# Mutational study of a minibinder against the DDE-1 domain of human Tigger transposable element-derived protein 2

Target domain: LQPEQIYGADQTGLFWKCLPSRTLTLETDQSTSGCRSSRERIIIMCCANATGLHKLNLCVVGKAKKPRAFKGTDLSNLPVTYYSQKGAWIEQSVFRQWFEKYFVPQVQKHLKSKGLLEKAVLLLDFPPARPNEEMLSSDDGRIIVKYLPPNVTSLIQPMSQGVLATVKRYYRAGLLQKYMDEGNDPKIFWKNLTVLDAIYEVSRAWNMVKSSTITKAW

Starting binder: EVMVKDMKTDEEFLAWLKGNYPEVYALLEEKAKREGKEVVPLPTDVKFIRDTLAFAQEMDEKERKGLQ

Folding the sequences together gives this model.
């Protein structure tokens, strides 16, 4: 396989409003170590090939099936693929749906446009401990998922965490720029920020990631 | 990694910001010129940026530790 046919993905939580949780939550830090401030947290997953020439739209997972912020918005026009899950994390069912309905078709289209065989591998961190992990592949078996062992992950995949850190940095810089441009009171700025705004900002942040940043991460 | 929450003064924070977020520092200066008599960052803007980045760093650390 050529580098253009080798894909990686990684995920992180993103607090899309940068406000502290309630003071009470902070005061009970010991008891809240298992407590989640989940109302302002989404999951983002980035995915790109080793050349960085194919950056797929971010996958965003939130709790709400139809967030109020999406009112009047056609989900097919979002700059991300949006999924909902009660715990707002990427469980196997969300990942399978994303893989089959978005990743495979997008990769096939890209490789066809490059004149390459529509064969690829998606390299992932070792999944949470499971005795039998379902193999994921395209219908023709040419696009597959491979899970890396934990010891290999530390040697090969640190660039994925670096890429996500870069996305978060761009997201936060973009929010700060928006604040500076609007001139609003801080409370008004955060009150008016919607998850739709956050989706556009994090998508813009992902678009700012250079292919050279991605290739260096490999 | 230098944590914003451990900084003692706004001067220390601004020096760090200039090095780590030069684009935001430039906007901060430009806004100060527009709204002030001198190129001195507005205290409310400095507080907003400092609080925002301190929160962001704390949340990033929680994500690395697997806390939520």
């Amino acid at each position: 396989l050529q580098p253009e046919q080798i894909y990686g993905a990684d995920q992180t939580g993103l607090f899309w409003k940068c406000l502290p949780s309630r003071t009470l939550t902070l005061e009970t830090d010991q008891s809240t170590s298992g407590c989640r401030s989940s109302r302002e947290r989404i999951i983002i997953m980035c995915c790109a090939n080793a050349t960085g020439l194919h950056k797929l739209n971010l996958c965003v997972v939130g709790k709400a099936k139809k967030p109020r912020a999406f009112k009047g918005t056609d989900l097919s026009n979002l700059p991300v693929t949006y999924y909902s899950q009660k715990g707002a994390w990427i469980e196997q069912s969300v990942f399978r749906q994303w893989f089959e309905k978005y990743f495979v078709p997008q990769v096939q289209k890209h490789l066809k446009s490059k004149g390459l065989l529509e064969k690829a591998v998606l390299l992932l961190d070792f999944p949470p401990a499971r005795p039998n992990e379902e193999m994921l592949s395209s219908d023709d078996g040419r696009i597959i998922v491979k899970y890396l062992p934990p010891n290999v992950t530390s040697l090969i995949q640190p660039m994925s965490q670096g890429v996500l850190a870069t996305v978060k940095r761009y997201y936060r810089a973009g929010l700060l720029q928006k604040y500076m441009d609007e001139g609003n009171d801080p409370k008004i700025f955060w009150k008016n920020l919607t998850v739709l705004d956050a989706i556009y900002e994090v998508s813009r942040a992902w678009n700012m990631v250079k292919s050279s940043t991605i290739t260096k991460a490999w | 990694e230098v944590m914003v929450k451990d900084m003692k003064t706004d001067e220390e924070f601004l020096a760090w910001l200039k090095g780590n977020y030069p684009e935001v520092y430039a906007l901060l200066e430009e806004k100060a010129k527009r709204e002030g008599k001198e190129v001195v960052p507005l205290p409310t803007d400095v507080k907003f940026i400092r609080d925002t980045l301190a929160f962001a760093q704390e949340m990033d650390e929680k994500e690395r530790k697997g806390l939520q």

The site comprised a helical surface of the target, including Lys168, Arg169, Arg172, Leu176, Met180 and Trp190, and a neighbouring region around Phe15, Cys18 and Arg41. The 68-residue binder met it mainly through helix 3, supported by helix 2. All structures and binding outcomes were computed, not measured.

## 1. N20M

Binder Asn20, in helix 1, made a backbone hydrogen bond to target Arg169. When N20M was introduced into the starting design, predicted binding held steady. Methionine kept the bond, presumably because it needed no particular side chain. The starting design remained the running best.

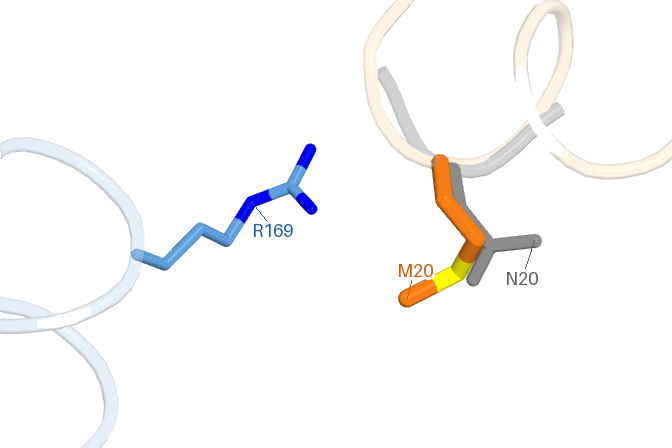
N20M beside target Arg169, with the old side chain gray, the new one orange and target residues blue. Only one of the repeated predictions is pictured each time, with dashes for its possible hydrogen bonds; the discussion ignores those that don't recur across predictions.

## 2. T44E

Binder Thr44, in helix 3, grazed target Tyr179. T44E yielded a candidate predicted to grip less firmly than the running best. Glutamate was equally peripheral, but binder Asp45 lost its hydrogen bond to Tyr179, perhaps disturbed by the adjacent negative charge.

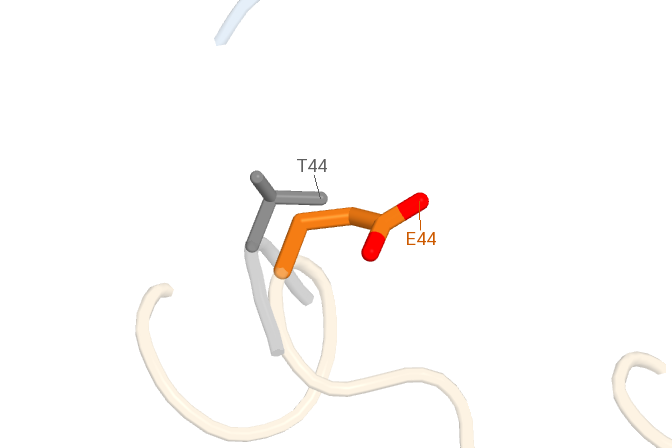
Close-up of T44E.

## 3. F55L

F55L replaced a helix 3 ring lying against target Phe15 and Cys18. The computed verdict was a loss. Leucine kept Cys18 and reached target Leu19 and Arg22, but these contacts apparently did not compensate for leaving Phe15.

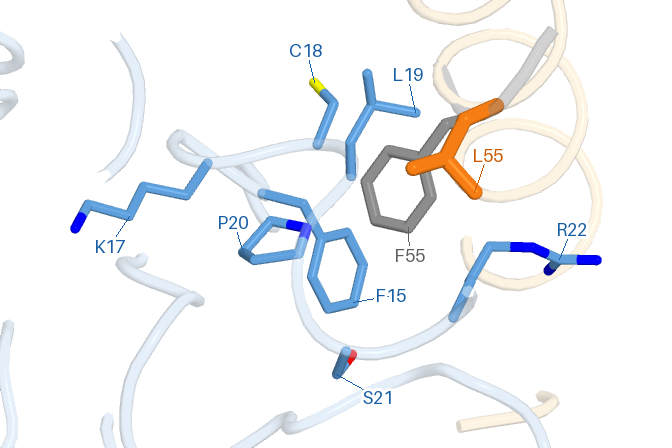
F55L among target Phe15, Cys18, Leu19 and Arg22.

## 4. Y21Q/T52G

Binder loop residue Tyr21 rested on target Arg169 and Ala173, and Thr52 of helix 3 on target Cys18, Leu176 and Trp190. Y21Q/T52G made the modelled binder stick far less tightly. It could not be placed reliably, so its contacts were unknown. Reduced packing at either position could have been responsible.

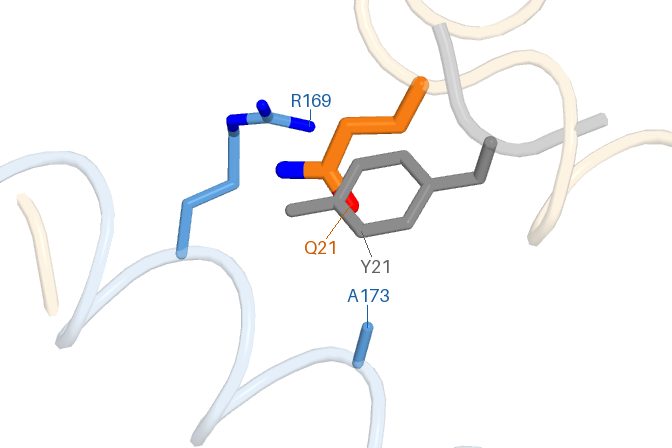
Y21Q with target Arg169 and Ala173.

## 5. N20W/P22W

Binder Asn20 made its backbone bond to target Arg169, which Pro22 of helix 2 only brushed. Under N20W/P22W, the predicted interface became weaker. Neither tryptophan found a new partner, and binder Leu27 and Leu28 lost target Met180, suggesting that the bulky rings displaced helix 2.

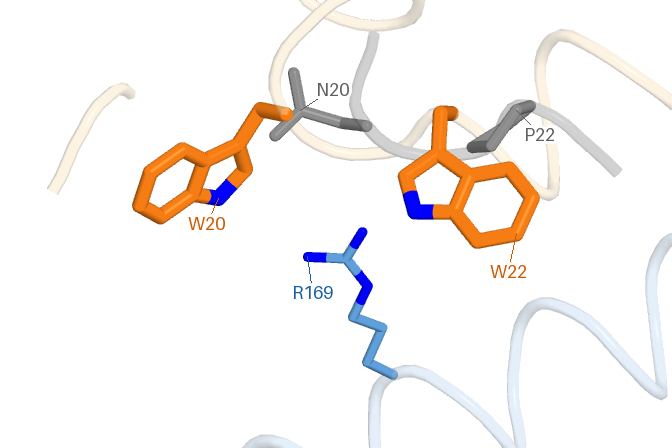
N20W/P22W near target Arg169.

## 6. E23Q/I49M

Binder Glu23, in helix 2, formed a salt bridge with target Arg169 and touched Ala173; Ile49, in helix 3, met target Leu176 and Met180. With E23Q/I49M, predicted binding was essentially unchanged. Glutamine hydrogen-bonded to target Gln177 and methionine preserved the hydrophobic contacts, so the salt bridge appeared replaceable.

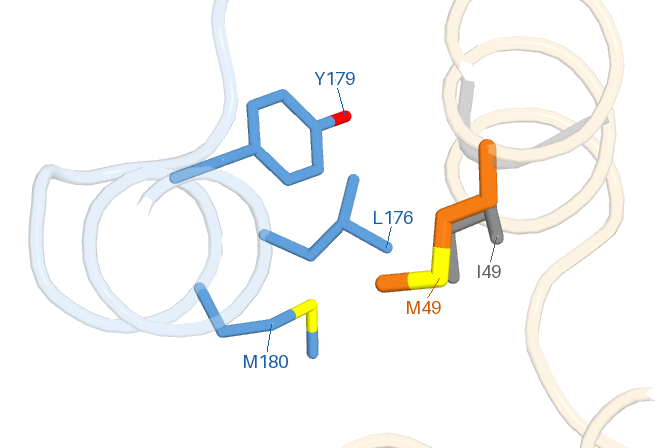
I49M with target Leu176, Tyr179 and Met180.

## 7. D51S/A56G

In binder helix 3, Asp51 had no consistent partner, while Ala56 lay against target Arg172. D51S/A56G gave a slightly firmer predicted grip and became the running best. Serine skimmed target Ser33 and Cys35, glycine made a backbone hydrogen bond to Arg172, and binder Phe55 gained target Arg36 and Ser37. Smaller side chains may have permitted a closer approach, although their contributions were not separated.

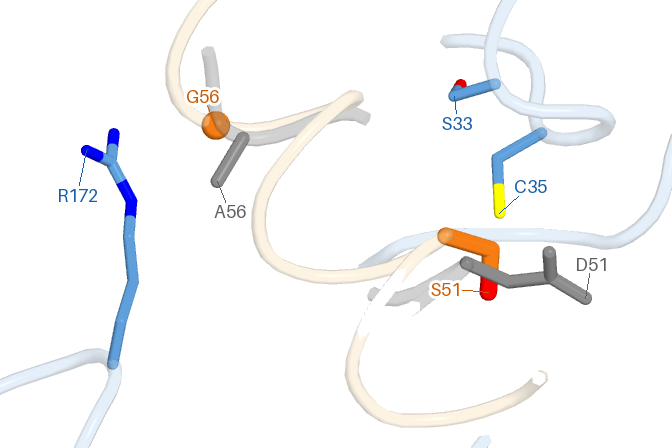
D51S/A56G with target Ser33, Cys35 and Arg172.

## 8. M59N

M59N altered a helix 3 residue resting on target Phe15. The computed verdict was neutral, and the mutation was not retained. Asparagine still touched the ring, suggesting that a long hydrophobic chain was unnecessary.

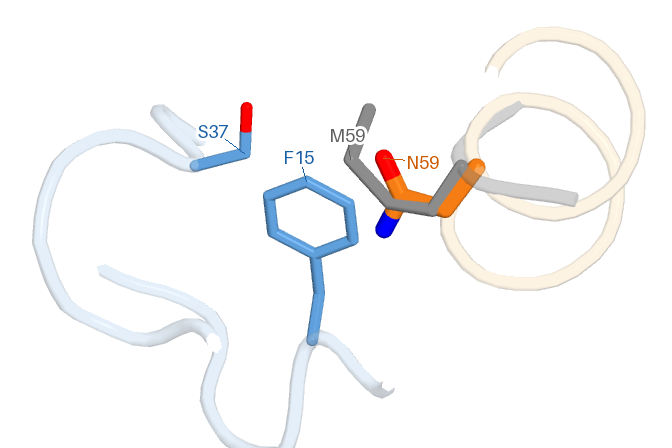
M59N beside target Phe15 and Ser37.

## 9. Q57Y

Binder Gln57, in helix 3, scarcely reached target Arg172. Q57Y was predicted to make the binder stick less tightly. Tyrosine remained marginal, while binder Ala54 lost target Ser33 and binder Phe55 lost target Cys35 and Arg36, pointing to an indirect cost.

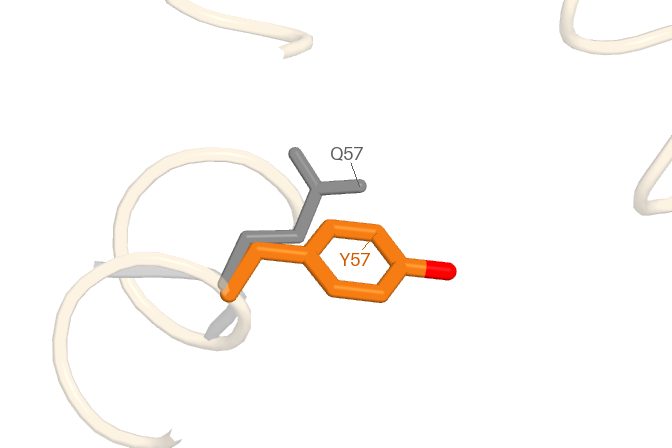
Close-up of Q57Y.

## 10. F55I/E58T

Binder Phe55 now touched target Phe15, Cys18 and Cys35 through Ser37, while nearby binder Glu58 hydrogen-bonded to target Ser31. Under F55I/E58T, the modelled interface became neither stronger nor weaker, and the running best stood. Threonine had no lasting partner, but isoleucine met target Cys18, Leu19 and Pro20, and binder Thr52 regained Cys18. This repacking may have offset the losses.

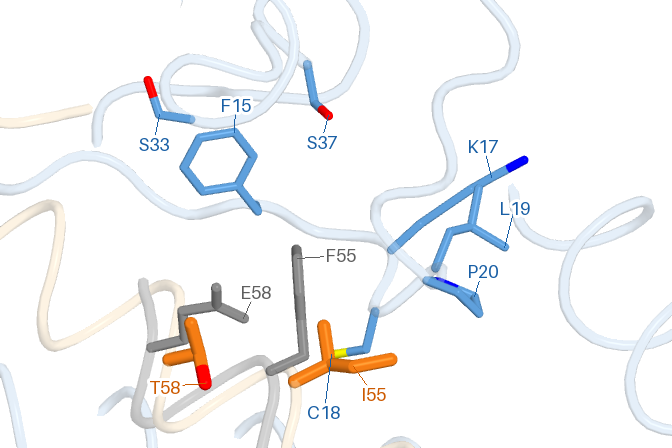
F55I/E58T with target Phe15, Cys18, Leu19 and Pro20.

## 11. Y21E

Binder Tyr21 lay across target Arg169 and Ala173. When Y21E was introduced, predicted binding declined slightly. Glutamate formed a salt bridge with Arg169, but binder Asn20 and Glu23 lost their bonds to that arginine. The new pairing seemed to replace existing interactions rather than add to them.

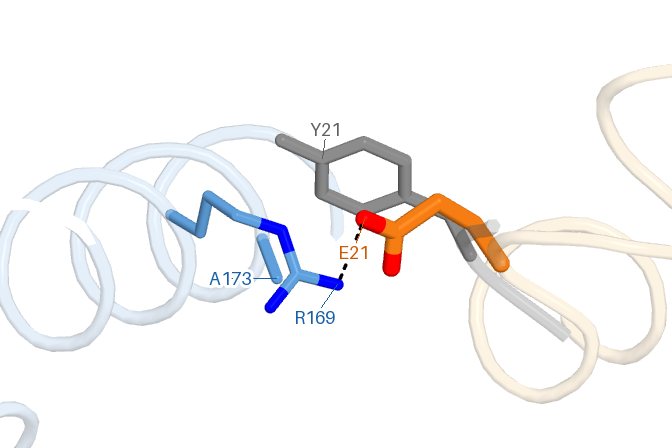
Y21E beside target Arg169 and Ala173.

## 12. G56A/M59E

Binder Gly56 hydrogen-bonded to target Arg172, and binder Met59 touched target Phe15. G56A/M59E yielded a candidate expected to hold less firmly. Glutamate kept Phe15, whereas alanine exchanged the backbone bond for packing, and binder Thr52 lost target Trp190. The restored methyl group may have shifted the helix, though this pair alone could not establish that.

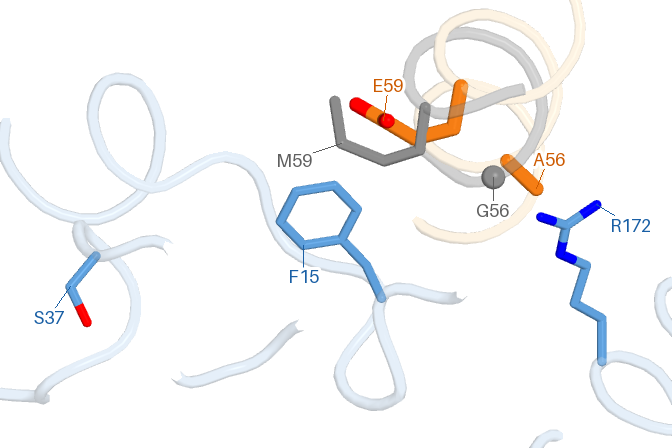
G56A/M59E with target Phe15, Ser37 and Arg172.

## 13. P22E/A54Q

P22E/A54Q changed a proline at the edge of target Arg169 and a helix 3 alanine against target Ser33. The prediction was a loss. Glutamate made no stable contact, and glutamine hydrogen-bonded to target Thr32. The contacts did not explain the decline.

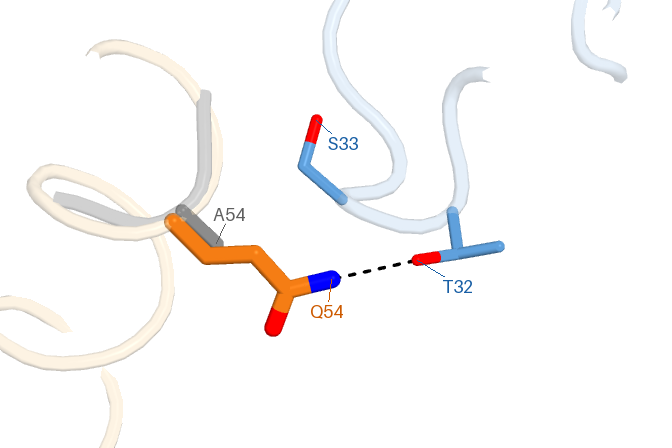
A54Q beside target Thr32 and Ser33.

## 14. N20Q/E63R

Binder Asn20 bonded to target Arg169; Glu63, in helix 3, hydrogen-bonded to the backbone of target Gly13 and formed a salt bridge with target Arg41. N20Q/E63R made predicted binding far weaker. Glutamine preserved the backbone bond, while arginine moved to target Gln11 and Thr12. A positive charge near Arg41 was the likelier cause, although it was not tested alone.

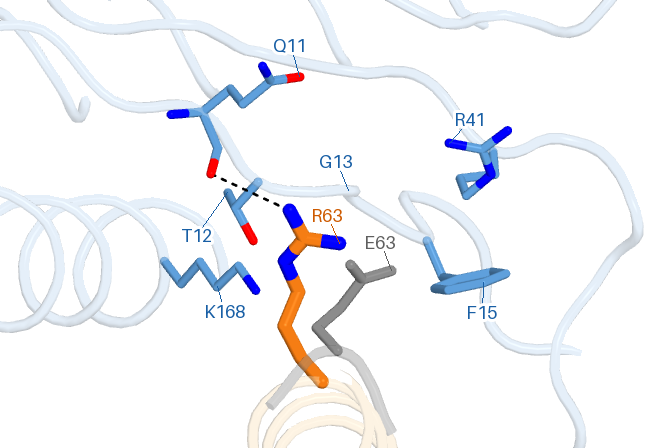
E63R with target Gln11, Thr12, Gly13 and Arg41.

## 15. L28M/Q68N

Binder Leu28, in helix 2, touched target Met180, while the binder's terminal Gln68 had no regular partner. Under L28M/Q68N, the predicted interface became stronger, and this candidate became the running best. Its contacts were unchanged and left the gain unexplained. Flexible methionine might have fitted Met180 better, but neither mutation could be credited individually.

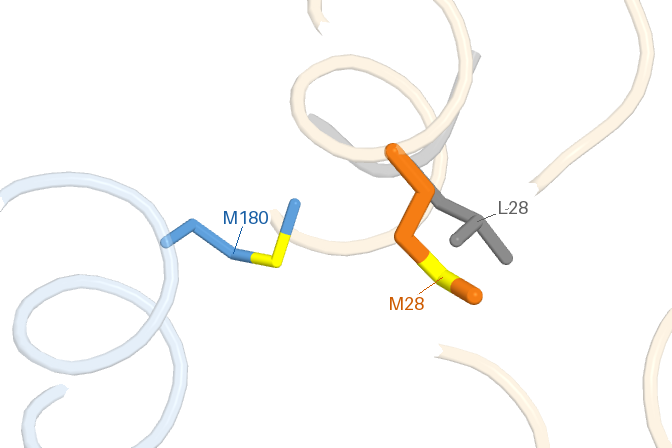
L28M against target Met180.

## 16. E63Y

Binder Glu63 still engaged target Gly13 and Arg41. On introduction of E63Y, computed binding held steady, and glutamate was retained. Tyrosine kept the Gly13 bond and lay against target Thr12, Phe15 and Ile43, plausibly making up for the lost salt bridge through packing.

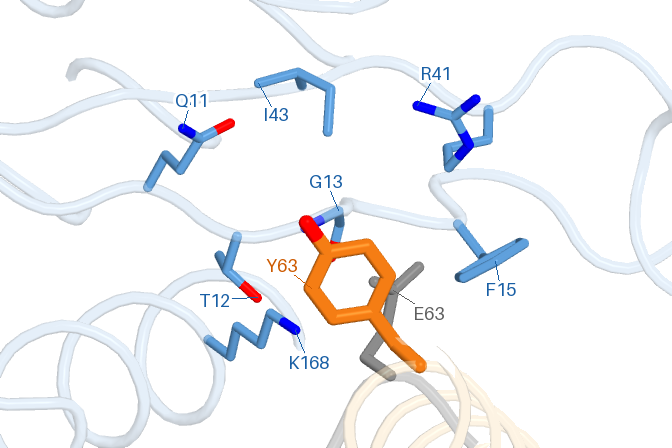
E63Y among target Thr12, Gly13, Phe15, Arg41 and Ile43.

## 17. M59E

Binder Met59 rested on target Phe15. M59E alone gave about the same predicted grip as the running best and was not adopted. Glutamate kept Phe15 and added a salt bridge with target Arg36. This tolerance implicated G56A in candidate 12's decline, although the backgrounds differed.

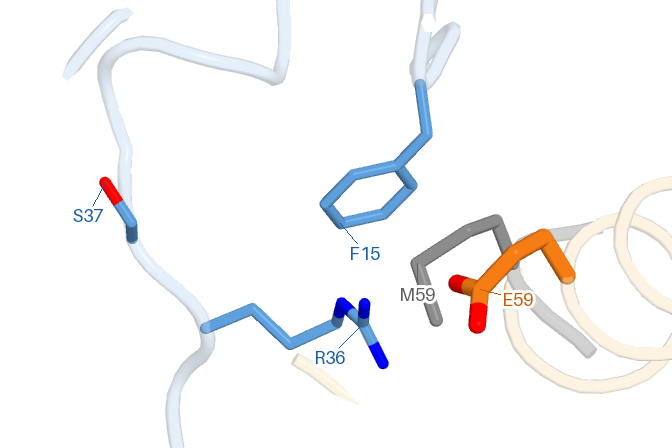
M59E with target Phe15, Arg36 and Ser37.

## 18. T44I

T44I replaced the threonine that lightly touched target Tyr179. The computed verdict was a slight gain, and the mutation was carried forward. Isoleucine settled against target Pro186, and binder Asp45 added packing on Tyr179. Together with the decline under T44E, this suggested a preference for a nonpolar side chain.

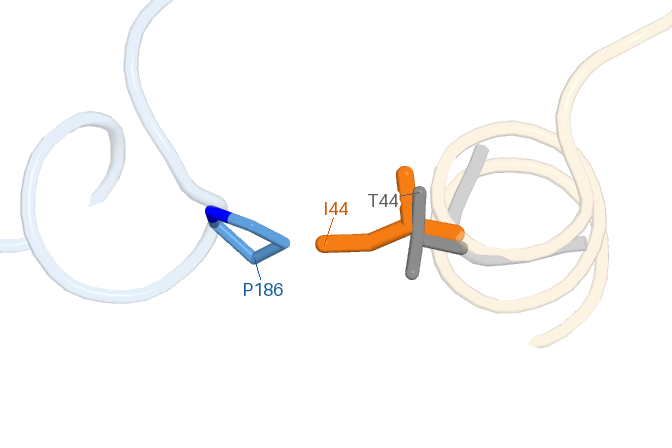
T44I against target Pro186.

## The resulting design and the target's preferences

Best design overall: EVMVKDMKTDEEFLAWLKGNYPEVYALMEEKAKREGKEVVPLPIDVKFIRSTLAFGQEMDEKERKGLN

This design carried L28M/T44I/D51S/A56G/Q68N and was predicted to bind far better than the starting design, with a confidently modelled interface in which binder Asn68 also reached target Phe15.

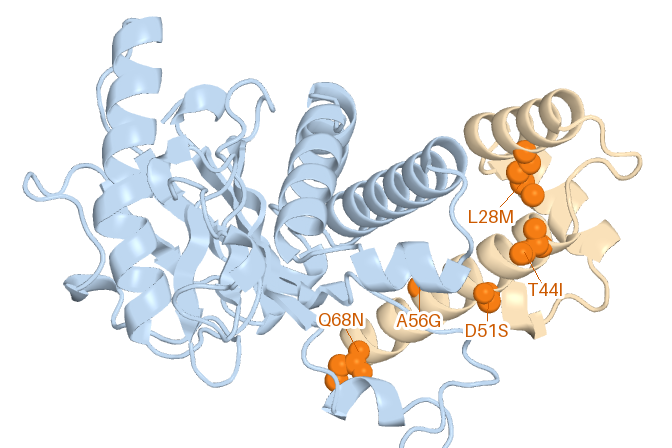
The final complex, with the target pale blue, the binder pale orange and side chains differing from the start as orange spheres.

The predictions favored a largely hydrophobic centre, with binder Phe48, Ile49, Thr52 and Leu53 around target Leu176, and binder Leu27 and Met28 against target Met180. Binder Asp60 paired with target Lys168 and Arg172, and binder Asp45 hydrogen-bonded to target Tyr179. Several of these positions were never varied, so their importance was inferred from contacts alone.

Elsewhere on the binder, the predictions favored tyrosine at 21, isoleucine at 44, small residues at 51 and 56, phenylalanine over leucine at 55, and glutamate or tyrosine at 63. Position 59 tolerated polar and acidic side chains. They disfavored glutamate at 21 or 44 and tyrosine at 57. On the less certain evidence of paired mutations, they also argued against replacing Pro22, reducing Thr52 to glycine, or placing a positive charge at 63 near target Arg41.